# Mutating a nanobody against a DUF5640 domain-containing protein

The target was a DUF5640 domain-containing protein from Sphingobacteriaceae.

Target sequence: MKKLLTTLLVVISLISCSGDDGIADLFVPNLSNQWESNRDTFFFFTADERDVNESTLTGNEQNNLGDIHNFTGRFKDYDIEFTFLEGPEKEVKYTGKFIKDSNPLTIKVTGTNGKKLEITQRLNN

Starting nanobody, numbered sequentially along the chain: DVQLVESGGGLVQAGGSLRLSCAASGFTFSREWVYWGRQAPGKGREWVSDISGDSGFKYYASSVKGRFTISRDNAKNTLYLQMNNLKPEDTALYYCVKDIYGRGEFLDVWGQGTQVTVSS

A model of the two together, with the target as the first chain:
């Protein structure tokens, strides 16, 4: 049974000073469109704030059988994390990065269960 | 050429504290997620905590939240785990891990680990 979860929006605006190591790369990800994963699923992301370098997000993973597994997370520049709210990986957190200079834009993340996801954005025609 | 070398483990009484270190080399440490894992005798590997390159994101397994603190010193290329209020179930080999995100590669590099033994 699929449950609708009330998403608790946790906004932590702890921006490290840009002088942490003197090299900070600002990045505003384009999260639009369907994304395709290396496990034959599709990903969809929605940022809570548009056109920013840091925001909380929601999203889901879908297979061709209609199973939908929601997650919540956040991004900052090239860093991204999200945690599944439901499904076989409920409470598994994925952390990793948007891959700089990838085309199409690619996310690479590792789960707390050790599984690796490569998630590639589908380009508009 | 990625290398991770853990230190700071040892024998400690329950309720005590230890600070683990992981010296990193061979990559741009300040830009990368790194994390701590552990493996208790006879058990599988367990994720413990991770931290983003600028320390903007820090996360903990529920079993250690409130007791362990992850941090990093990017000037020294060193990852830390401060472990307080240690319990016998924290006894494990602790290792740091770096995911490699490169062209053509997406895999883990592990250190050899440092043993933590918590006596009751």
């Amino acid at each position: 049974m699929k449950k609708l979860l009330t998403t608790l929006l946790v906004v932590i605006s702890l921006i490290s000073c840009s002088g942490d190591d003197g090299i900070a790369d600002l990045f505003v990800p384009n999260l639009s469109n369907q994304w395709e994963s290396n496990r034959d699923t599709f990903f969809f992301f929605t940022a809570d704030e548009r056109d920013v370098n840091e925001s909380t997000l929601t999203g889901n993973e879908q297979n061709n059988l209609g199973d939908i597994h929601n997650f919540t997370g956040r991004f900052k520049d090239y860093d991204i994390e999200f945690t599944f709210l439901e499904g076989p990986e409920k409470e598994v957190k994925y952390t990793g990065k948007f891959i700089k200079d990838s085309n199409p834009l690619t996310i690479k993340v590792t789960g707390t269960n050790g599984k690796k996801l490569e998630i590639t954005q589908r380009l508009n025609n | 050429d990625v290398q991770l070398v853990e230190s700071g483990g040892g024998l400690v009484q329950a309720g005590g504290s230890l600070r683990l270190s992981c010296a990193a080399s061979g990559f741009t440490f300040s830009r990368e997620w790194v994390y701590w894992g552990r493996q208790a005798p006879g058990k599988g590997r367990e994720w413990v905590s991770d931290i983003s390159g600028d320390s903007g994101f820090k996360y903990y397994a529920s079993s250690v939240k409130g007791r362990f603190t992850i941090s990093r010193d990017n000037a020294k290329n060193t990852l830390y785990l401060q472990m307080n209020n240690l319990k016998p179930e924290d006894t494990a080999l602790y290792y740091c891990v770096k995911d490699i995100y490169g062209r053509g590669e997406f895999l883990d590099v592990w250190g050899q680990g440092t043993q933590v033994t918590v006596s009751s």

All structures and outcomes here were computed, by predicting each complex and assessing its interface, and none were measured.

## Trial 1: G53F and F106L

Combining G53F in CDR2 with F106L in CDR3 greatly reduced predicted binding, so the starting design remained the reference. G53 had only grazed target D79, while F106 lay against target K108, V109 and K116. The variant could not be placed reliably on the target. Either added bulk at 53 or the loss of a flat ring at 106 could have been responsible.

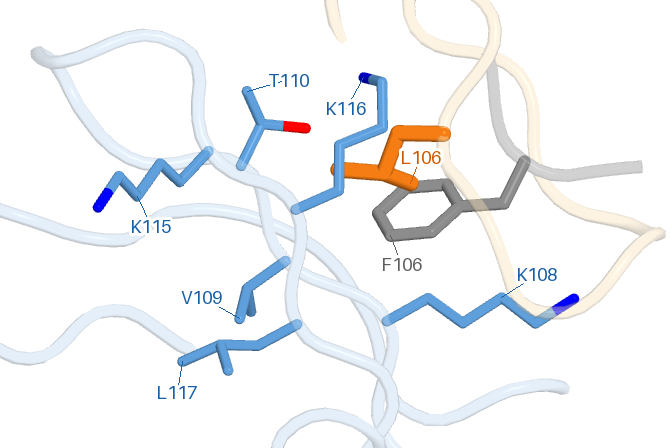
F106L overlaid on the reference pose, with the old side chain gray, the new one orange and target residues, including K108, V109 and K116, blue. Throughout, dashed lines are the polar contacts of just the one model drawn; a bond that most other predictions lack is treated as absent in the text.

## Trial 2: D108Q

D108Q in CDR3 gave a poorer predicted binder. The aspartate had formed a salt bridge with target K116, and glutamine removed the charge while lengthening the side chain. With no dependable model of the new complex, the two effects could not be separated.

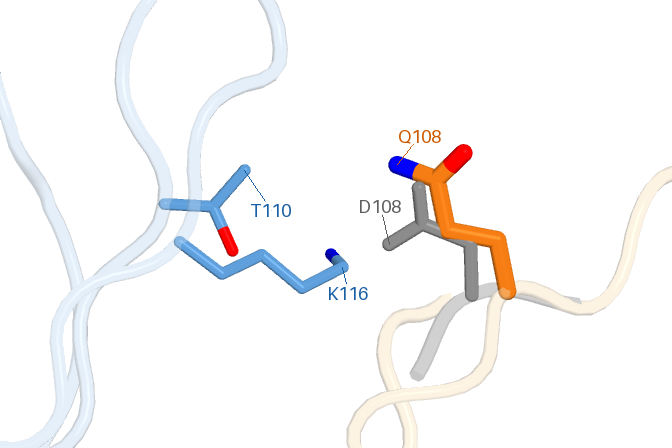
D108Q beside target T110 and K116.

## Trial 3: Y101F

Y101F in CDR3 was computed to be unfavorable. The tyrosine had rested against target K97, I99 and K108. Phenylalanine lacks only the hydroxyl, which suggests that this group mattered, but no hydrogen bond to the target explained why, and the variant's placement was uncertain.

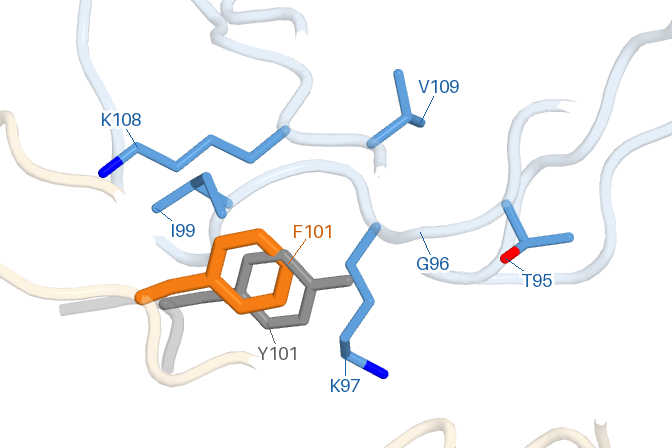
Y101F among target K97, I99 and K108.

## Trial 4: D108S

D108S improved predicted binding and became the reference. The salt bridge to target K116 gave way to a hydrogen bond with the same lysine, and the nanobody shifted on the target. Since glutamine had fared poorly, removing the charge was evidently not enough. A short polar side chain may have let the loop settle more comfortably.

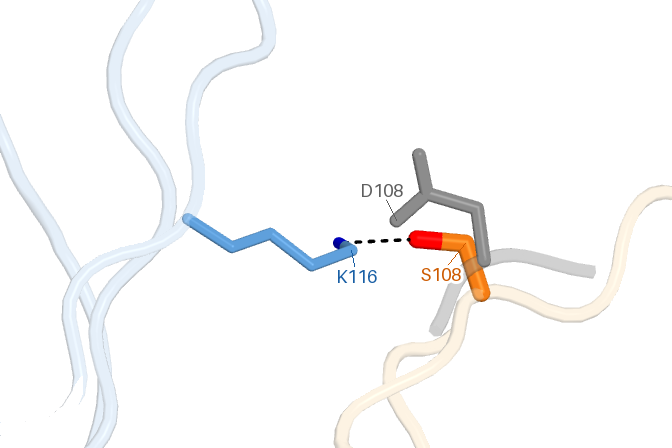
D108S next to target K116.

## Trial 5: F57Y and G104Q

Together, F57Y in CDR2 and G104Q in CDR3 were predicted to destabilize the complex severely. F57 had nestled against target R74, F75, K76 and D79, whereas G104 just brushed target K108. No reliable binding mode emerged. The hydroxyl may have crowded a snug site, or the loop may have needed glycine's flexibility.

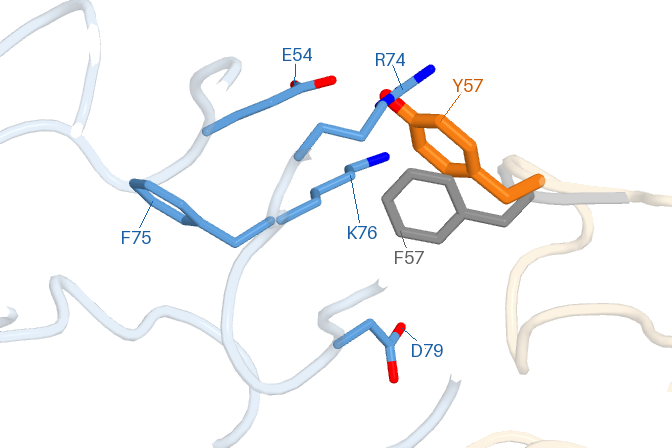
F57Y superimposed on the reference pose near target R74, F75, K76 and D79.

## Trial 6: Y35D

Y35D in CDR1 made a much poorer predicted binder. The contacts did not explain this, as Y35 had no consistent partner on the target and the variant's position was unresolved. The ring may have supported the nanobody's own binding loops, a job for which a small, charged residue is ill suited.

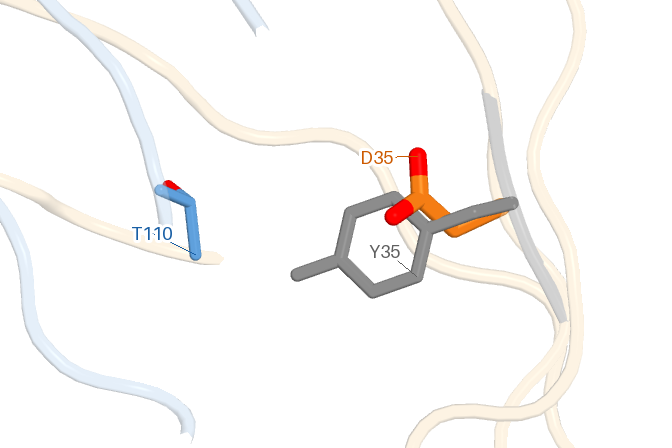
Y35D laid onto the reference pose near target T110.

## Trial 7: R31K and Y101F

Pairing R31K in CDR1 with Y101F reduced predicted binding. R31 had made a salt bridge with target D25 and a backbone hydrogen bond to target K97, while Y101 touched target G96, K97, I99 and K108. The new contacts could not be established, but Y101F had been unfavorable alone and might have accounted for the loss.

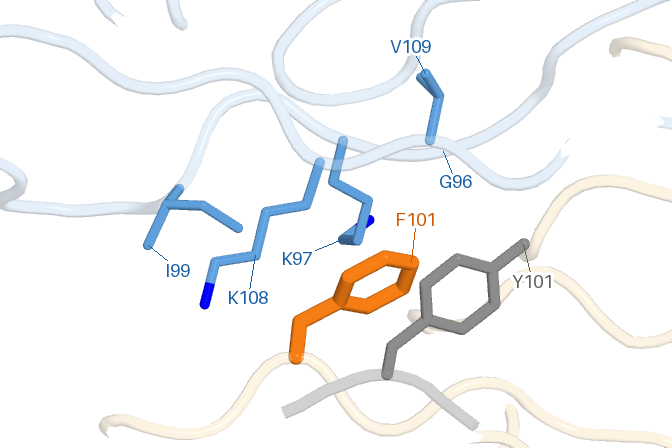
Y101F with target G96, K97, I99 and K108.

## Trial 8: Y59F and G102L

Y59F in CDR2 with G102L in CDR3 gave a better predicted binder, and both were carried forward. Residue 59 lost its hydrogen bond to target E81, stayed against target E81 and K93, and gained contact with target T95. Residue 102 gave up a backbone hydrogen bond to target K108 and found no lasting replacement.

Elsewhere, binder F57 reached target E81, and binder Y101 lost touch with target K97. Better aromatic packing may have outweighed the lost hydrogen bonds, though this trial alone could not divide the credit.

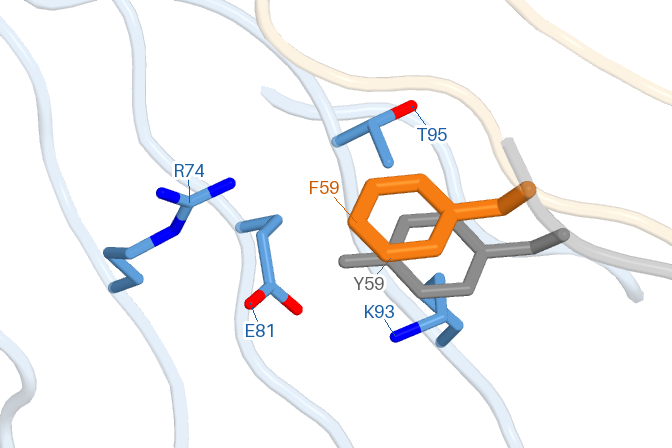
Y59F beside target E81, K93 and T95.

## Trial 9: S30G

S30G in CDR1 left predicted binding essentially unchanged and was not kept. Serine and glycine both made only glancing contact with target D20, so the hydroxyl probably contributed little.

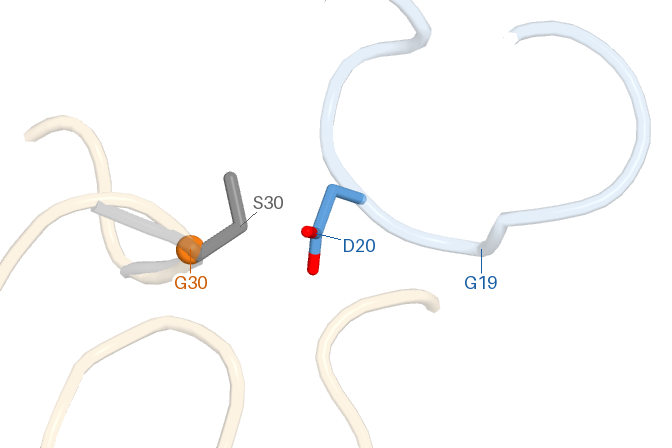
S30G near target G19 and D20.

## Trial 10: R31K

Alone, R31K was computed to be about neutral, and the reference kept arginine. Lysine preserved both the salt bridge to target D25 and the backbone hydrogen bond to target K97. Either positive side chain seemed to serve, which pointed further toward Y101F as the liability in trial 7.

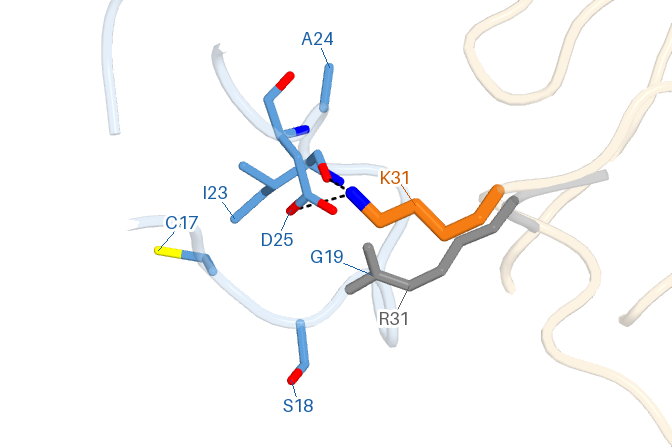
R31K alongside target I23, A24 and D25.

## Trial 11: S30G and F106L

Predicted binding was sharply reduced when S30G was combined with F106L. S30 had only skimmed target D20, but F106 had spread across target K108, V109, K116 and E118. The variant had no trustworthy placement. Because S30G alone was neutral on this reference, F106L was the likely cause, perhaps because branched leucine could not match a ring's broad contact with the lysines' hydrocarbon stems.

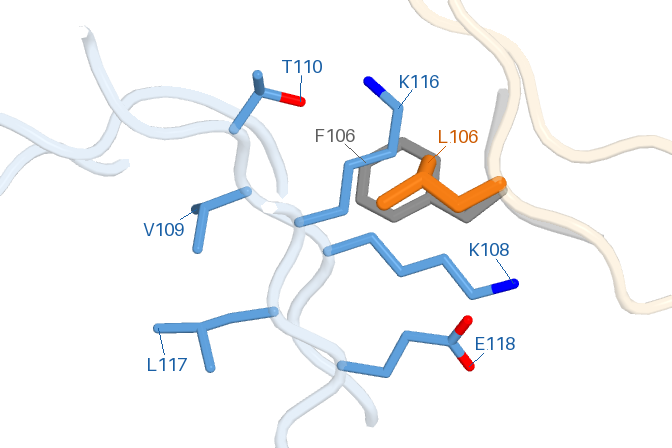
F106L overlaid on the reference pose among target K108, V109, K116 and E118.

## Trial 12: G56S

G56S in CDR2 was predicted to stabilize the complex and joined the reference. Glycine had scarcely reached target R74, whereas serine made a backbone hydrogen bond to it. Being less flexible, serine may have held the loop in a shape suited to that bond.

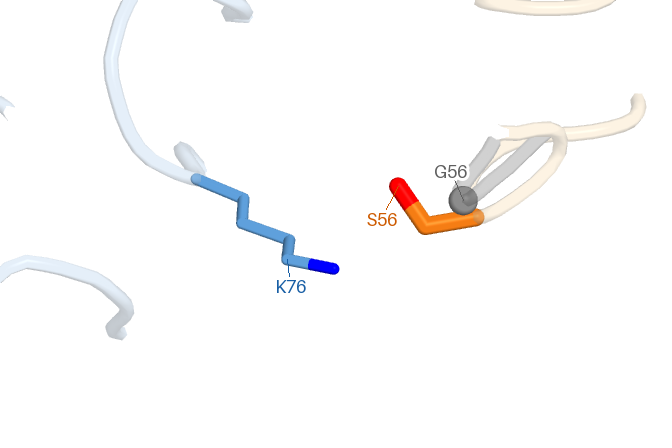
G56S near target K76.

## Trial 13: F59Y and S108D

Restoring two starting residues with F59Y and S108D was computed to be strongly unfavorable. Y59 regained its hydrogen bond to target E81 and D108 its salt bridge to target K116, while binder Y101 lost contact with target I99. Polar groups must shed water to pair up, and these pairs may not have repaid that cost or the lost packing.

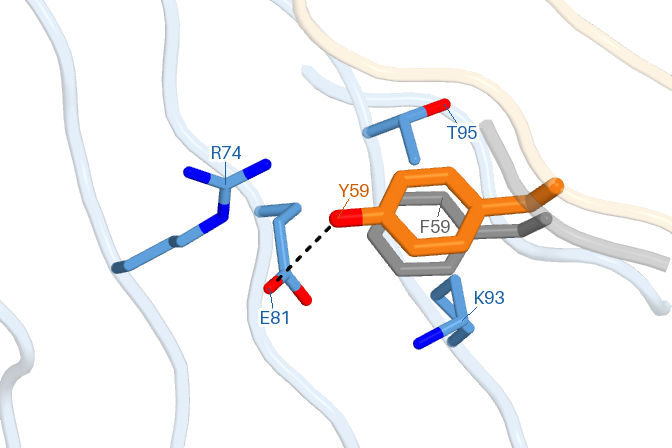
F59Y with target R74, E81, K93 and T95.

## Trial 14: D50S and F106Y

D50S in CDR2 plus F106Y produced a poorer predicted binder. Serine lost the hydrogen bond that D50 had made to target T95. Y106 kept most of the ring's neighbors but no longer touched target L117, and binder Y101 parted from target I99. Any of these losses could have contributed, and neither mutation was tried alone.

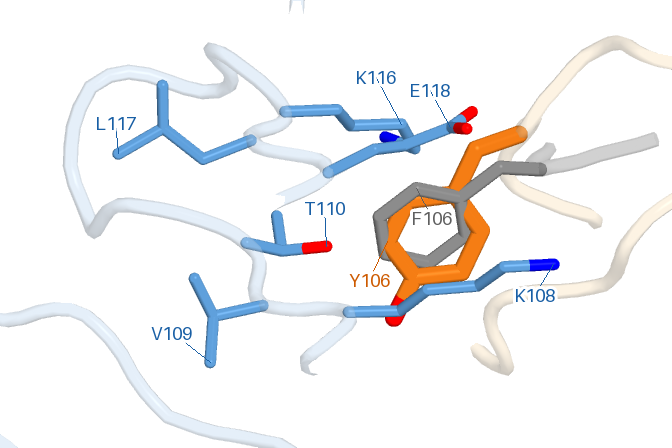
F106Y among target K108, V109, K116, L117 and E118.

## Trial 15: W33R and F57K

W33R in CDR1 and F57K in CDR2 were predicted to destabilize the complex greatly. W33 had covered target D79, T95, G96 and K97, hydrogen bonding to D79 and the G96 backbone. F57 had lain along target R74, F75, K76, D79 and E81. No convincing arrangement was found for the variant. Replacing two broad rings with flexible cations probably sacrificed packing and brought positive charge close to the target's basic residues.

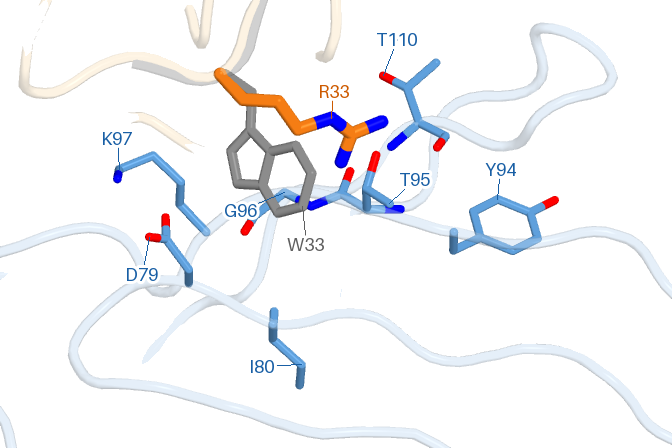
W33R superimposed on the reference pose by target D79, T95, G96 and K97.

## Trial 16: E32D

With E32D in CDR1, predicted binding was about the same, and the reference stood. Both residues made only marginal contact with target K97, so shortening the side chain while keeping its charge apparently disturbed little.

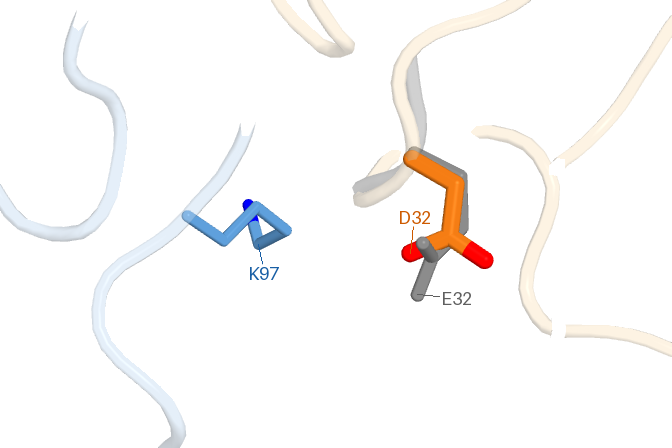
E32D next to target K97.

## Trial 17: D99P

D99P in CDR3 yielded a far poorer predicted binder. The aspartate had made a hydrogen bond to target T110 and a salt bridge with target K116. Proline's side chain can do neither, and its ring may also have distorted the loop, although the model was too uncertain to show this.

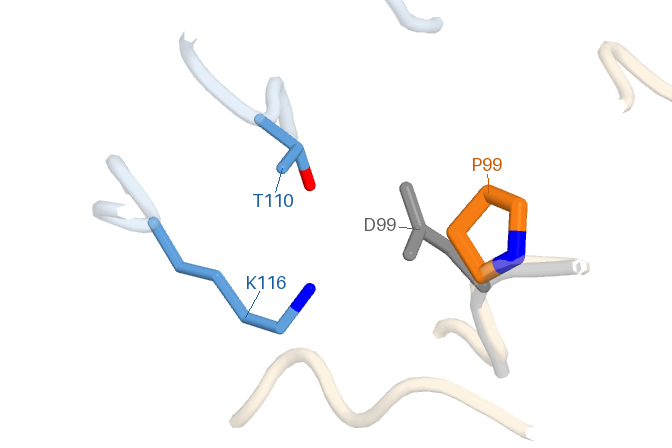
D99P laid onto the reference pose beside target T110 and K116.

## Trial 18: F59Y

F59Y by itself reduced predicted binding. Both rings sat against target E81, K93 and T95, and tyrosine added a hydrogen bond to E81, so the contacts alone did not explain the drop. Partly burying the hydroxyl may have cost more than the bond returned. The result supported a role for Y59F in trial 8 and suggested that S108D had deepened the loss in trial 13.

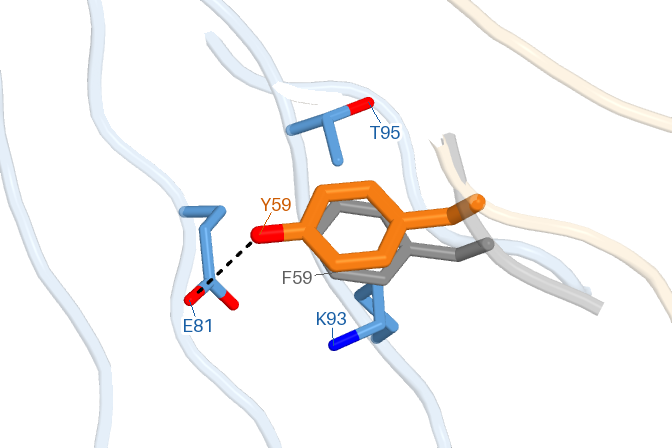
F59Y against target E81, K93 and T95.

## The final design: G56S, Y59F, G102L and D108S

The best design overall came from trial 12. It was a far better predicted binder than the start, and its interface was modelled with confidence.

Final sequence: DVQLVESGGGLVQAGGSLRLSCAASGFTFSREWVYWGRQAPGKGREWVSDISGDSSFKFYASSVKGRFTISRDNAKNTLYLQMNNLKPEDTALYYCVKDIYLRGEFLSVWGQGTQVTVSS

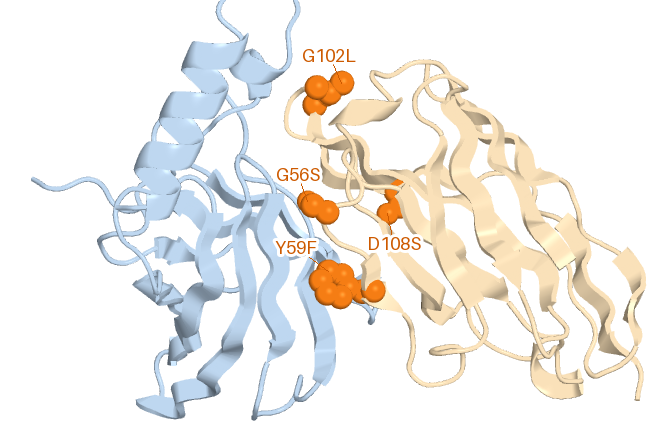
The final complex, with the target pale blue, the binder pale orange and the side chains that differ from the start shown as orange spheres.

## What this target wants from a binder

The predictions favored aromatic rings laid across the target's lysine-rich strands. Binder W33 covered target D79 and T95 to K97, F57 lay along target R74 to K76, and F59 met target E81, K93 and T95. In CDR3, Y101 rested on target I99 and K108, and F106 spanned target K108, V109 and K116 to E118. The choice of ring depended on the site, with phenylalanine preferred at binder position 59 and tyrosine at 101. Support for W33, F57 and F106 came from their contacts and from paired mutations.

Around the rings, the favored designs had a positive residue at 31 for target D25, aspartate at 99 for target T110 and K116, serine at 56 for a backbone bond to target R74, and serine at 108 for target K116. Binder D50 and D54 paired with target T95 and K76, and framework W47 touched target T112, though their individual contributions were not isolated. Neither was that of binder L102. Binder positions 30 and 32 tolerated small changes.

The predictions argued against replacing the interface rings with leucine or positive residues, and against aspartate at 35, proline at 99, and glutamine or aspartate at 108. They also cautioned against adding polar interactions for their own sake: tyrosine's hydrogen bond at 59 and aspartate's salt bridge at 108 both came with poorer predicted binding.